# Substitutions in a minibinder against an IS110-family transposase

The target is a bacterial protein containing a transposase IS116/IS110/IS902 C-terminal domain. Its binding site is largely helical, with nonpolar side chains bordered by basic and polar ones.

Target sequence: MQAMSDLVARRNQLLVMQTMEKNRLQILPKELVMTIKPILTVFKNQITKIENKIVALIESCPDYQAKNCILQSMKGIGKIASASIISNLPELGYMTKKQASALVGVAPMNRESGRYKGLRKIQGGRHQVRTVLYMAMMSAIQSNPVFKETYQRLVAAGKPKKVAIIACIRKMVVILNSMLRDGVMWEAPKATN

Starting binder, 63 residues: MIERYSKDMNEDNLRFLIRFLGRDFVERVFAAADAEGVPPTRESLRRFFRQRGMLILFEILYD

This is the structural model for those sequences.
């Protein structure tokens, strides 16, 4: 749980650093390019090592392996998105439909003028969970026709894009929760070809 | 870092994304744009977000 979450977070950090260094290749003088290439090799190697550790951790735990298979069956969910969901949302598969739908809700936290500061909750985990779900949805919209069409339909109907993306994420979470609860793979729409 | 790229931002949508994803996350995205030398222009920002698979985030921010 914590070990997988740490591995996923570290991988994401290294990817950001790698991207920053790759972009410097476009602006540095050619005689300085050699200072960047060894650094890119270190990032590549470290990212690969972390990915191998994530895979090994999933394979060593029957529960993780089972969840991973089910989660990745949804088109658009890759192994890193799956690992992120497993580590940051361990309650997925054990929630009611209402709880799963509410997990994503950006129901306004009470206005700052509420009658108290608000009860302390695990706030850091809340943003981390929403970030994981948001990034998973970004991948799914690009490659999964169900979510792509849902998003496009809502926007075409006049919904603000921020409302449309939340509706898609809510739909994804409810479906993923159901799949994990029932132990079933995602069923893709039939294709004529 | 958000301020460097704030021209033409939808302020309500920025507040929404900060509330939803956390200010630290949004700041890190724009810190990455700054570190990569992305100009504060719509076309350059759109390309930057698209390359990272975050085009919808761009569309919300600059709606």
């Amino acid at each position: 749980m914590q070990a997988m979450s740490d591995l996923v977070a570290r991988r994401n950090q290294l990817l950001v650093m790698q991207t920053m260094e790759k972009n410097r290749l476009q602006i540095l003088p050619k005689e300085l390019v050699m200072t960047i290439k060894p650094i890119l090799t270190v990032f590549k190697n470290q990212i690969t090592k972390i990915e191998n550790k994530i895979v090994a951790l999933i394979e060593s735990c029957p529960d993780y392996q089972a969840k991973n298979c089910i989660l990745q069956s949804m088109k658009g969910i890759g192994k890193i998105a799956s690992a992120s969901i497993i580590s940051n949302l361990p309650e997925l598969g054990y929630m009611t439909k209402k709880q799963a739908s509410a997990l994503v809700g950006v129901a306004p936290m009470n206005r700052e003028s509420g009658r108290y500061k608000g009860l302390r909750k695990i706030q850091g985990g809340r943003h981390q969970v929403r970030t994981v779900l948001y990034m998973a949805m970004m991948s799914a919209i690009q490659s999964n026709p169900v979510f792509k069409e849902t998003y496009q339909r809502l926007v075409a109907a006049g919904k603000p894009k921020k409302v449309a993306i939340i509706a898609c994420i809510r739909k994804m979470v409810v479906i993923l929760n159901s799949m994990l609860r029932d132990g079933v793979m995602w069923e893709a729409p039939k294709a004529t070809n | 870092m958000i301020e460097r790229y704030s021209k033409d931002m939808n302020e309500d949508n920025l507040r929404f994304l900060i509330r939803f994803l956390g200010r630290d996350f949004v700041e890190r995205v724009f810190a990455a744009a700054d570190a990569e030398g992305v100009p504060p222009t719509r076309e350059s920002l759109r390309r930057f977000f698209r390359q990272r698979g975050m085009l919808i985030l761009f569309e919300i921010l600059y709606d």

Every structure and binding outcome here is computed rather than measured.

At the start, binder helix 2 sets Phe16 against target Lys162 and Ile166, Phe20 among target Val106, Arg130, Tyr134, Ile166 and Ile169, and Leu21 against target Thr131 and Tyr134. Binder helix 3 contributes Phe25, while helix 5 lies along target residues including Tyr134, Met138 and Lys161. All substitutions are in the binder. Each design is made from, and compared with, the best one so far, called the reference.

1. What does Arg19Asp, in helix 2, do to the starting binder? Predicted binding is about the same, so the reference stays. Arginine lies against target Met109 and forms backbone hydrogen bonds with target His127 and Arg130, whereas aspartate keeps only the His127 bond. Tolerance of a shorter, oppositely charged residue suggests that the arginine side chain brings little net benefit.

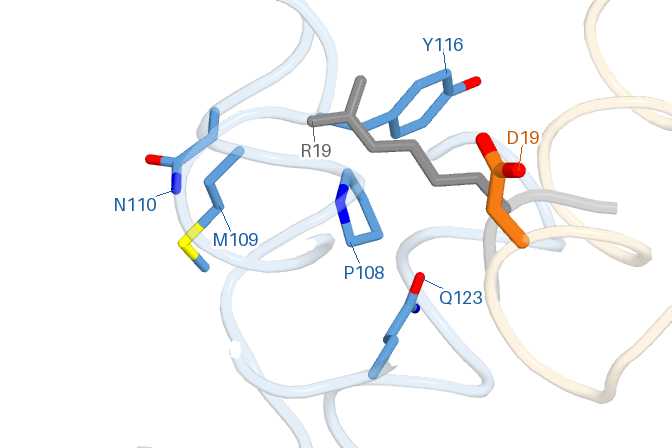
Arg19Asp near target Pro108, Met109 and Asn110, with the old side chain in gray, the new one in orange and target residues in blue. Dashes in these pictures mark polar contacts in a single prediction; the text counts only contacts that most of the models share.

2. How does Leu21Val/Ile56Gln, in helices 2 and 5, fare? It comes out behind in the prediction and is dropped. In the reference, Leu21 touches target Thr131 and Tyr134, and Ile56 nestles among target Met138, Ile141 and Tyr151. The new design cannot be placed reliably on the target. Valine may be too short, and glutamine too polar for a hydrophobic patch, but their effects cannot be separated.

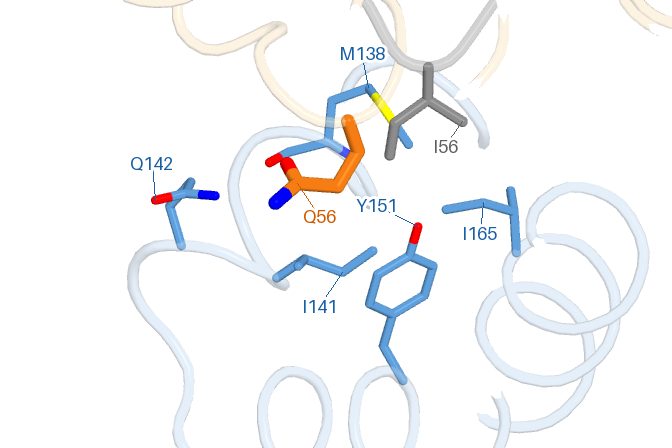
Ile56Gln beside target Met138, Ile141 and Tyr151.

3. What follows from Arg19Ser/Ile60Phe, in the same two helices? The pair is predicted to impair binding and is not kept. The model gives no dependable arrangement in which to read new contacts. Ile60 originally rests against target Lys161 and Lys162, where a rigid aromatic ring may not fit. Since position 19 has already tolerated a short residue, phenylalanine is the likelier cause, though it is not tested alone.

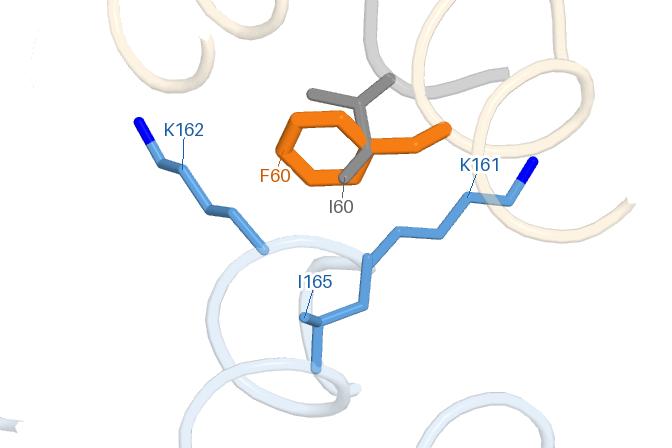
Ile60Phe with target Lys161, Lys162 and Ile165.

4. What happens with Leu21Gly/Gly22Asn, where helix 2 runs into a loop? The design underperforms in silico, and the reference stands. Its bound position is uncertain, but glycine necessarily removes the side chain that meets target Thr131 and Tyr134. Gly22 only grazes target His127, yet it may permit a turn that asparagine makes less easily. Either loss could contribute.

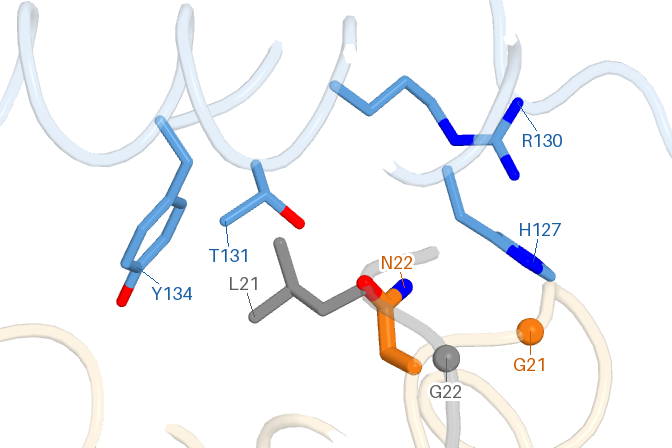
Leu21Gly/Gly22Asn overlaid on the reference pose, near target His127, Arg130, Thr131 and Tyr134.

5. How does Glu36Asp/Leu57Ile, in helices 3 and 5, compare? It comes out about level in the prediction and is not carried forward. Glu36 has no lasting target contact, while Asp36 touches and hydrogen-bonds to target Asn23. Isoleucine at 57 meets target Tyr134 as leucine does. Elsewhere, binder Ile56 and Ile60 reach target Ile165 and binder Asp63 bonds to the backbone of target Lys161, but binder Glu59 loses its salt bridge to that lysine. The gains and the loss may offset each other.

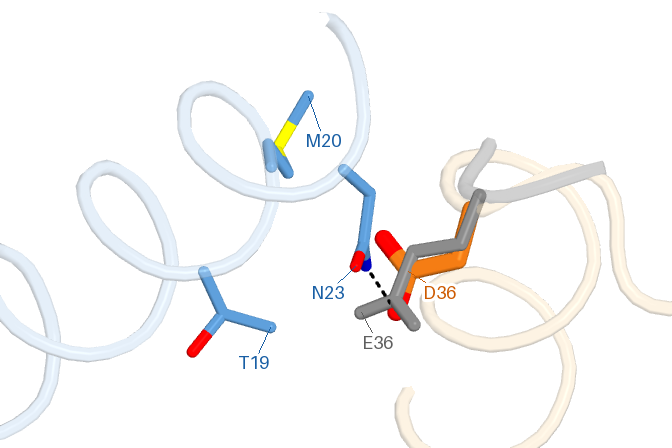
Glu36Asp near target Thr19, Met20 and Asn23.

6. What is the effect of Ser6Ala/Arg19Ser/Asp24Ala/Asp34Asn, spread over the first three helices? It is predicted to improve binding greatly and becomes the reference. Asp34 has no stable partner on the target, but Asn34 rests against and hydrogen-bonds to target Asn23 and forms a backbone hydrogen bond with target Gln26. Binder Ala31 and Ala35 also gain backbone bonds to target Asn23. Ser19 keeps the backbone bonds of arginine while giving up target Met109, and positions 6 and 24 make no persistent contact before or after. Binder Ile56 gains target Ile165, and binder Phe20 loses target Tyr134. An amide, able both to donate and to accept hydrogen bonds, plausibly helps anchor helix 3, although no one substitution can take the credit.

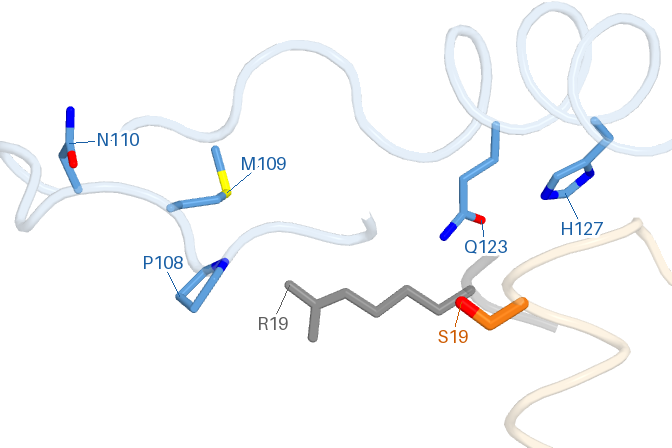
Arg19Ser with target Met109, Gln123 and His127.

7. What does Leu57Met do on its own in helix 5? It outperforms the reference in silico and replaces it. Both residues lie against target Tyr134, and binder Ile56 loses its contact with target Ile165, so the contacts do not explain the gain. Methionine's flexible, sulfur-containing chain may fit the aromatic ring better than a branched one.

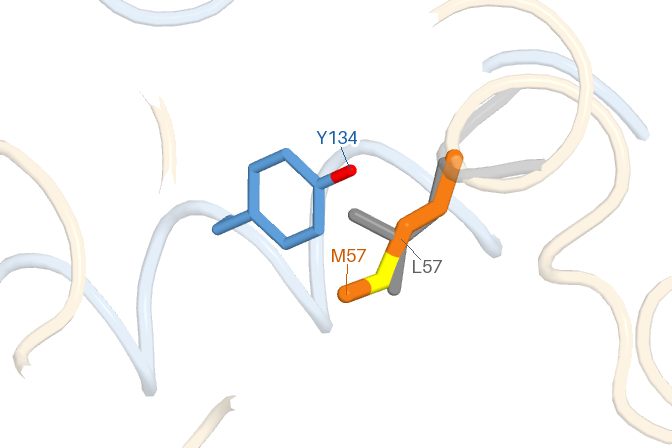
Leu57Met beside target Tyr134.

8. Where does Leu21Ala/Ala35Glu, in helices 2 and 3, land? The pair is predicted to destabilize the complex and is set aside. Ala21 still touches target Tyr134 but trades leucine's packing against target Thr131 for a backbone hydrogen bond. Glu35 adds a salt bridge to target Lys22, which alanine already touches, while the backbone bonds from binder positions 31 and 35 to target Asn23 disappear. Other contacts shift too, with binder Arg28 moving from target Val16 to Leu15. The salt bridge apparently cannot make up for a smaller residue at 21, a disturbed helix 3, or both.

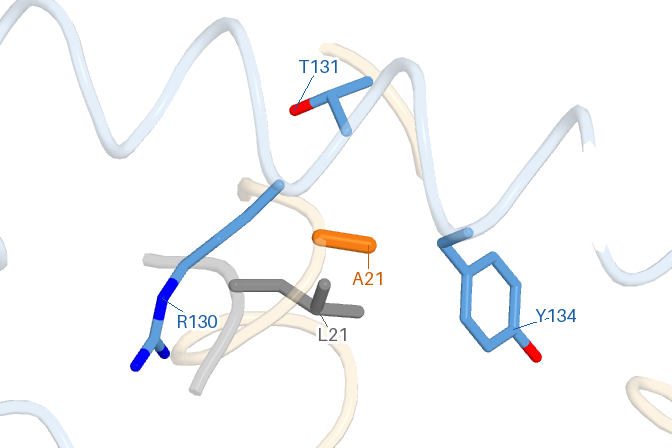
Leu21Ala with target Arg130, Thr131 and Tyr134.

9. What comes of Ser19Asp/Arg28Gln, also in helices 2 and 3? This design comes out ahead in the prediction and is the new reference. Gln28 keeps arginine's contact with target Val16 and adds packing and a hydrogen bond with target Thr19, whose hydroxyl suits an amide partner. Binder Asp19 makes backbone bonds with target His127 and Arg130, where the reference's serine holds only the first. In helix 5, Ile56 and Ile60 reach target Ile165, and Asp63 bonds to the backbone of target Lys161. Aspartate's earlier neutral result points toward glutamine as the cause, but that comparison was with arginine in another background.

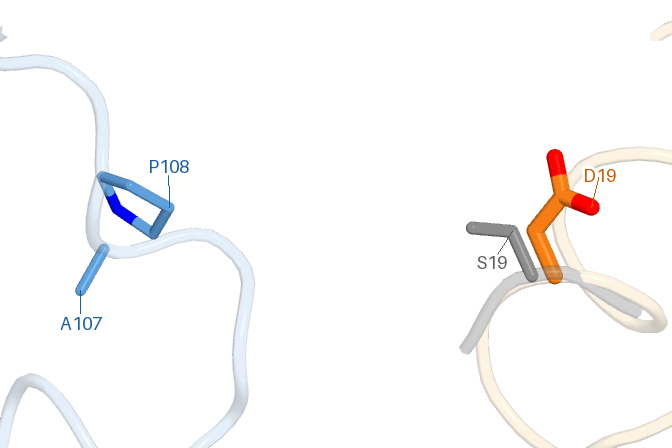
Ser19Asp near target Ala107 and Pro108.

10. How does the complex respond to Phe20Trp/Met54Gln/Ile56Met/Ile60Val, in helices 2 and 5? Its predicted stability hardly moves, and the reference is retained. Trp20 preserves phenylalanine's contacts, adds target Tyr134 and hydrogen-bonds to the backbone of target Val104 and Gly105. Gln54 keeps target Met135 and adds Met138, and Met56 covers the same patch as isoleucine. The shorter Val60 loses target Ile165, and binder Asp19 loses its bond to target Arg130. The site seems to have room for tryptophan, though any benefit could be masked by the other substitutions.

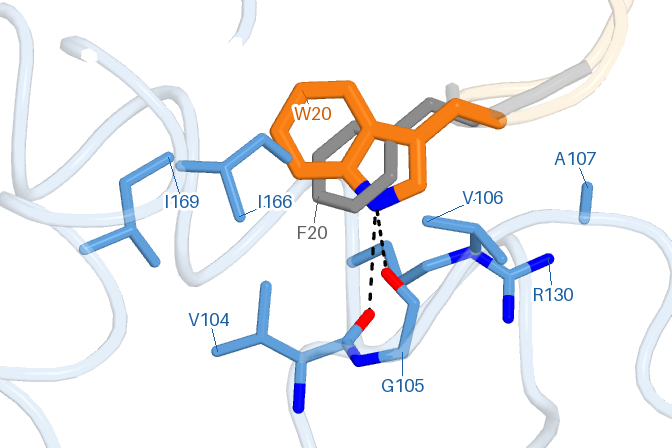
Phe20Trp among target Val104, Gly105, Arg130, Ile166 and Ile169.

11. What does removing a charge from helix 2 with Asp19Asn do? The design performs much like the reference in silico, so Asp19 stays. Both residues make backbone hydrogen bonds with target His127 and Arg130. This suggests that the position works mainly through its backbone and does not need a negative charge.

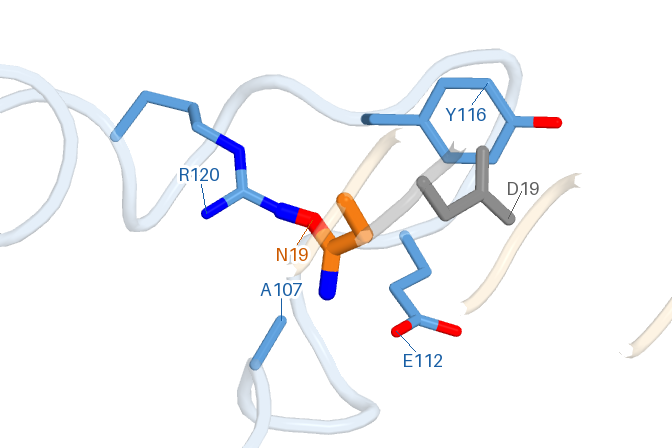
Asp19Asn with target Ala107, Glu112, Tyr116 and Arg120.

12. What results from Ile18Asn/Asp19Thr/Gly53Ser/Glu59Asp, in helix 2, a loop and helix 5? The set is predicted to impair binding severely and is discarded. Asn18 loses isoleucine's faint touch on target His127, and binder Thr19 keeps the backbone bond to target Arg130 but not to His127. Ser53, like glycine, only brushes target Met138 and Gln142. Asp59 still meets target Lys161, with which binder Asp63 now forms a salt bridge in place of its packing and backbone bond. These modest shifts do not explain so large a drop. The cost may lie within the binder, since asparagine, threonine and aspartate are poor helix formers and the loop may need glycine.

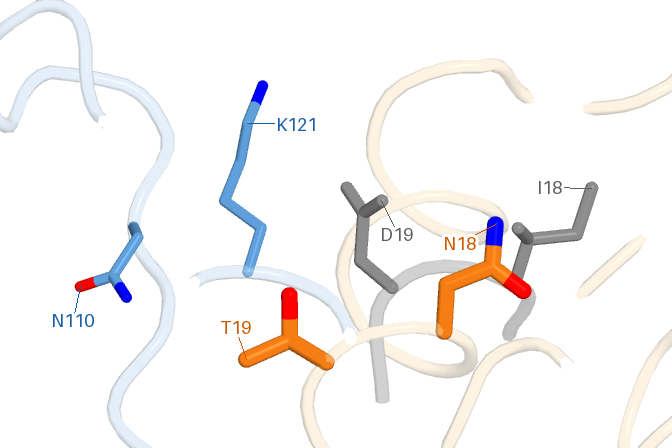
Ile18Asn/Asp19Thr near target Asn110 and Lys121.

13. What if Met57Leu restores the original residue in helix 5? The design comes out behind in the prediction, and methionine is kept. Either side chain contacts target Tyr134, so the difference presumably lies in how well it fits. The exchange has now been isolated in both directions, and both predictions favor methionine.

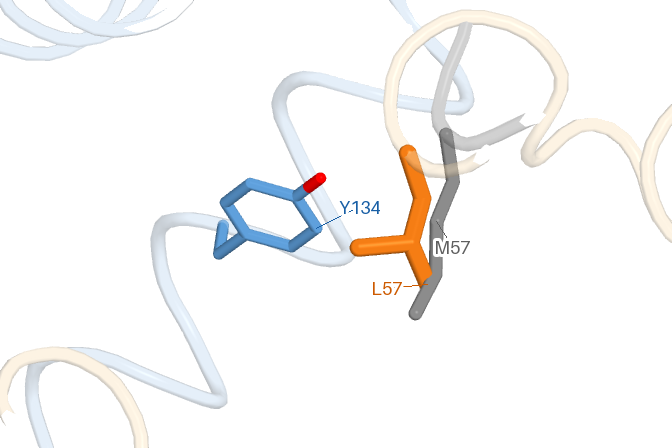
Met57Leu beside target Tyr134.

14. How does Ile18Val, in helix 2, perform? Predicted binding is essentially unchanged, and the reference holds. Isoleucine only skims target His127, and valine has no consistent target contact. Backbone bonds from binder Asp19 and Phe20 to target Arg130 also drop out, which suggests that they are not decisive.

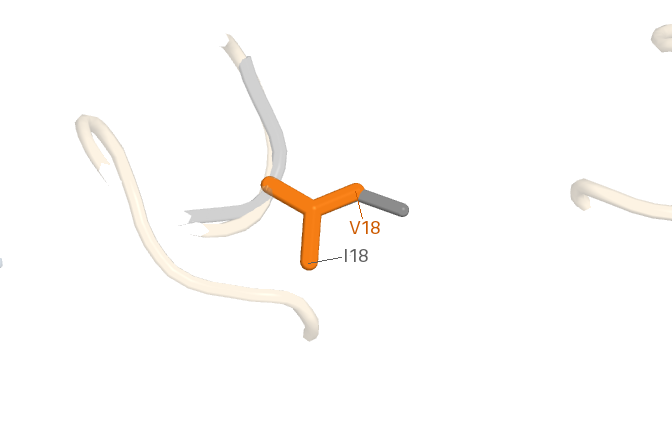
Ile18Val, with no target residue close enough to be drawn.

15. What is the outcome of Leu21Ile/Ile56Val/Glu59Pro/Ile60Leu, in helices 2 and 5? It underperforms in silico by a wide margin and is rejected. No trustworthy bound structure emerges. In the reference all four positions touch the target: Leu21 meets target Thr131 and Tyr134, Ile56 fills the patch around target Ile141, and Glu59 and Ile60 flank target Lys161. Proline lacks the backbone NH used in helical hydrogen bonding and may distort helix 5, while the other three substitutions reshape nonpolar contacts. Their individual shares are unknown.

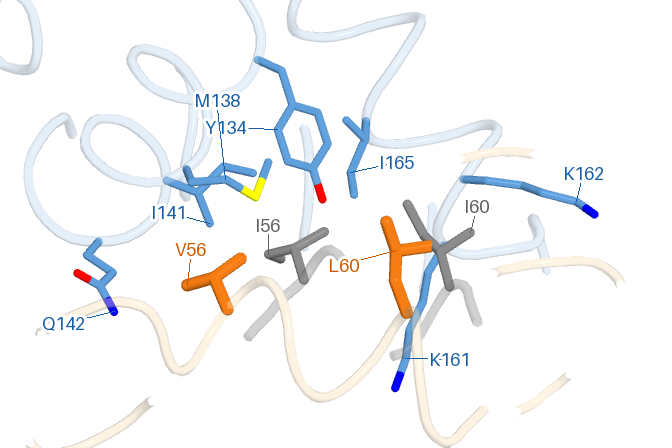
Ile56Val/Ile60Leu with target Met138, Ile141, Lys161, Lys162 and Ile165.

The best design overall is design 9, which comes out far ahead of the starting binder in the prediction. Relative to the start, it carries Ser6Ala/Arg19Asp/Asp24Ala/Arg28Gln/Asp34Asn/Leu57Met.

Final binder: MIERYAKDMNEDNLRFLIDFLGRAFVEQVFAAANAEGVPPTRESLRRFFRQRGMLIMFEILYD

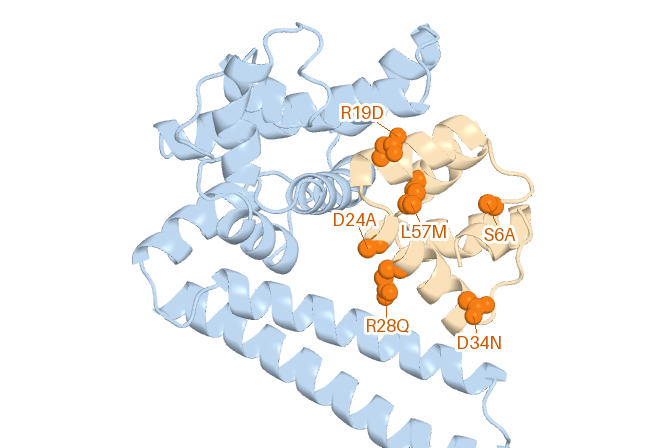
The final complex, with the target in pale blue, the binder in pale orange and side chains that differ from the start as orange spheres.

Against this target, the predictions favor a hydrophobic center with a hydrogen-bonded edge. In binder helix 2, that means an aromatic residue at 20 facing target Ile166 and Ile169, and leucine at 21 against target Thr131 and Tyr134. Binder Phe16 and Phe25 flank these contacts, though neither is varied. In helix 5, the favored residues are a sizable nonpolar side chain at 56 for target Met138, Ile141 and Tyr151, methionine at 57 for target Tyr134, and an aliphatic residue such as isoleucine at 60. Methionine at 57 is the only gain shown by single substitutions. Along helix 3, the favored designs have neutral amides at 28 and 34, facing target Thr19, Asn23 and Gln26, and alanine at 35. Binder position 19 accepts several polar residues.

The predictions argue against replacing binder Leu21, since every design that does so falls behind, although always alongside other substitutions. With the same caveat, they disfavor glutamine at 56, phenylalanine at 60, proline at 59 and several poor helix formers introduced together.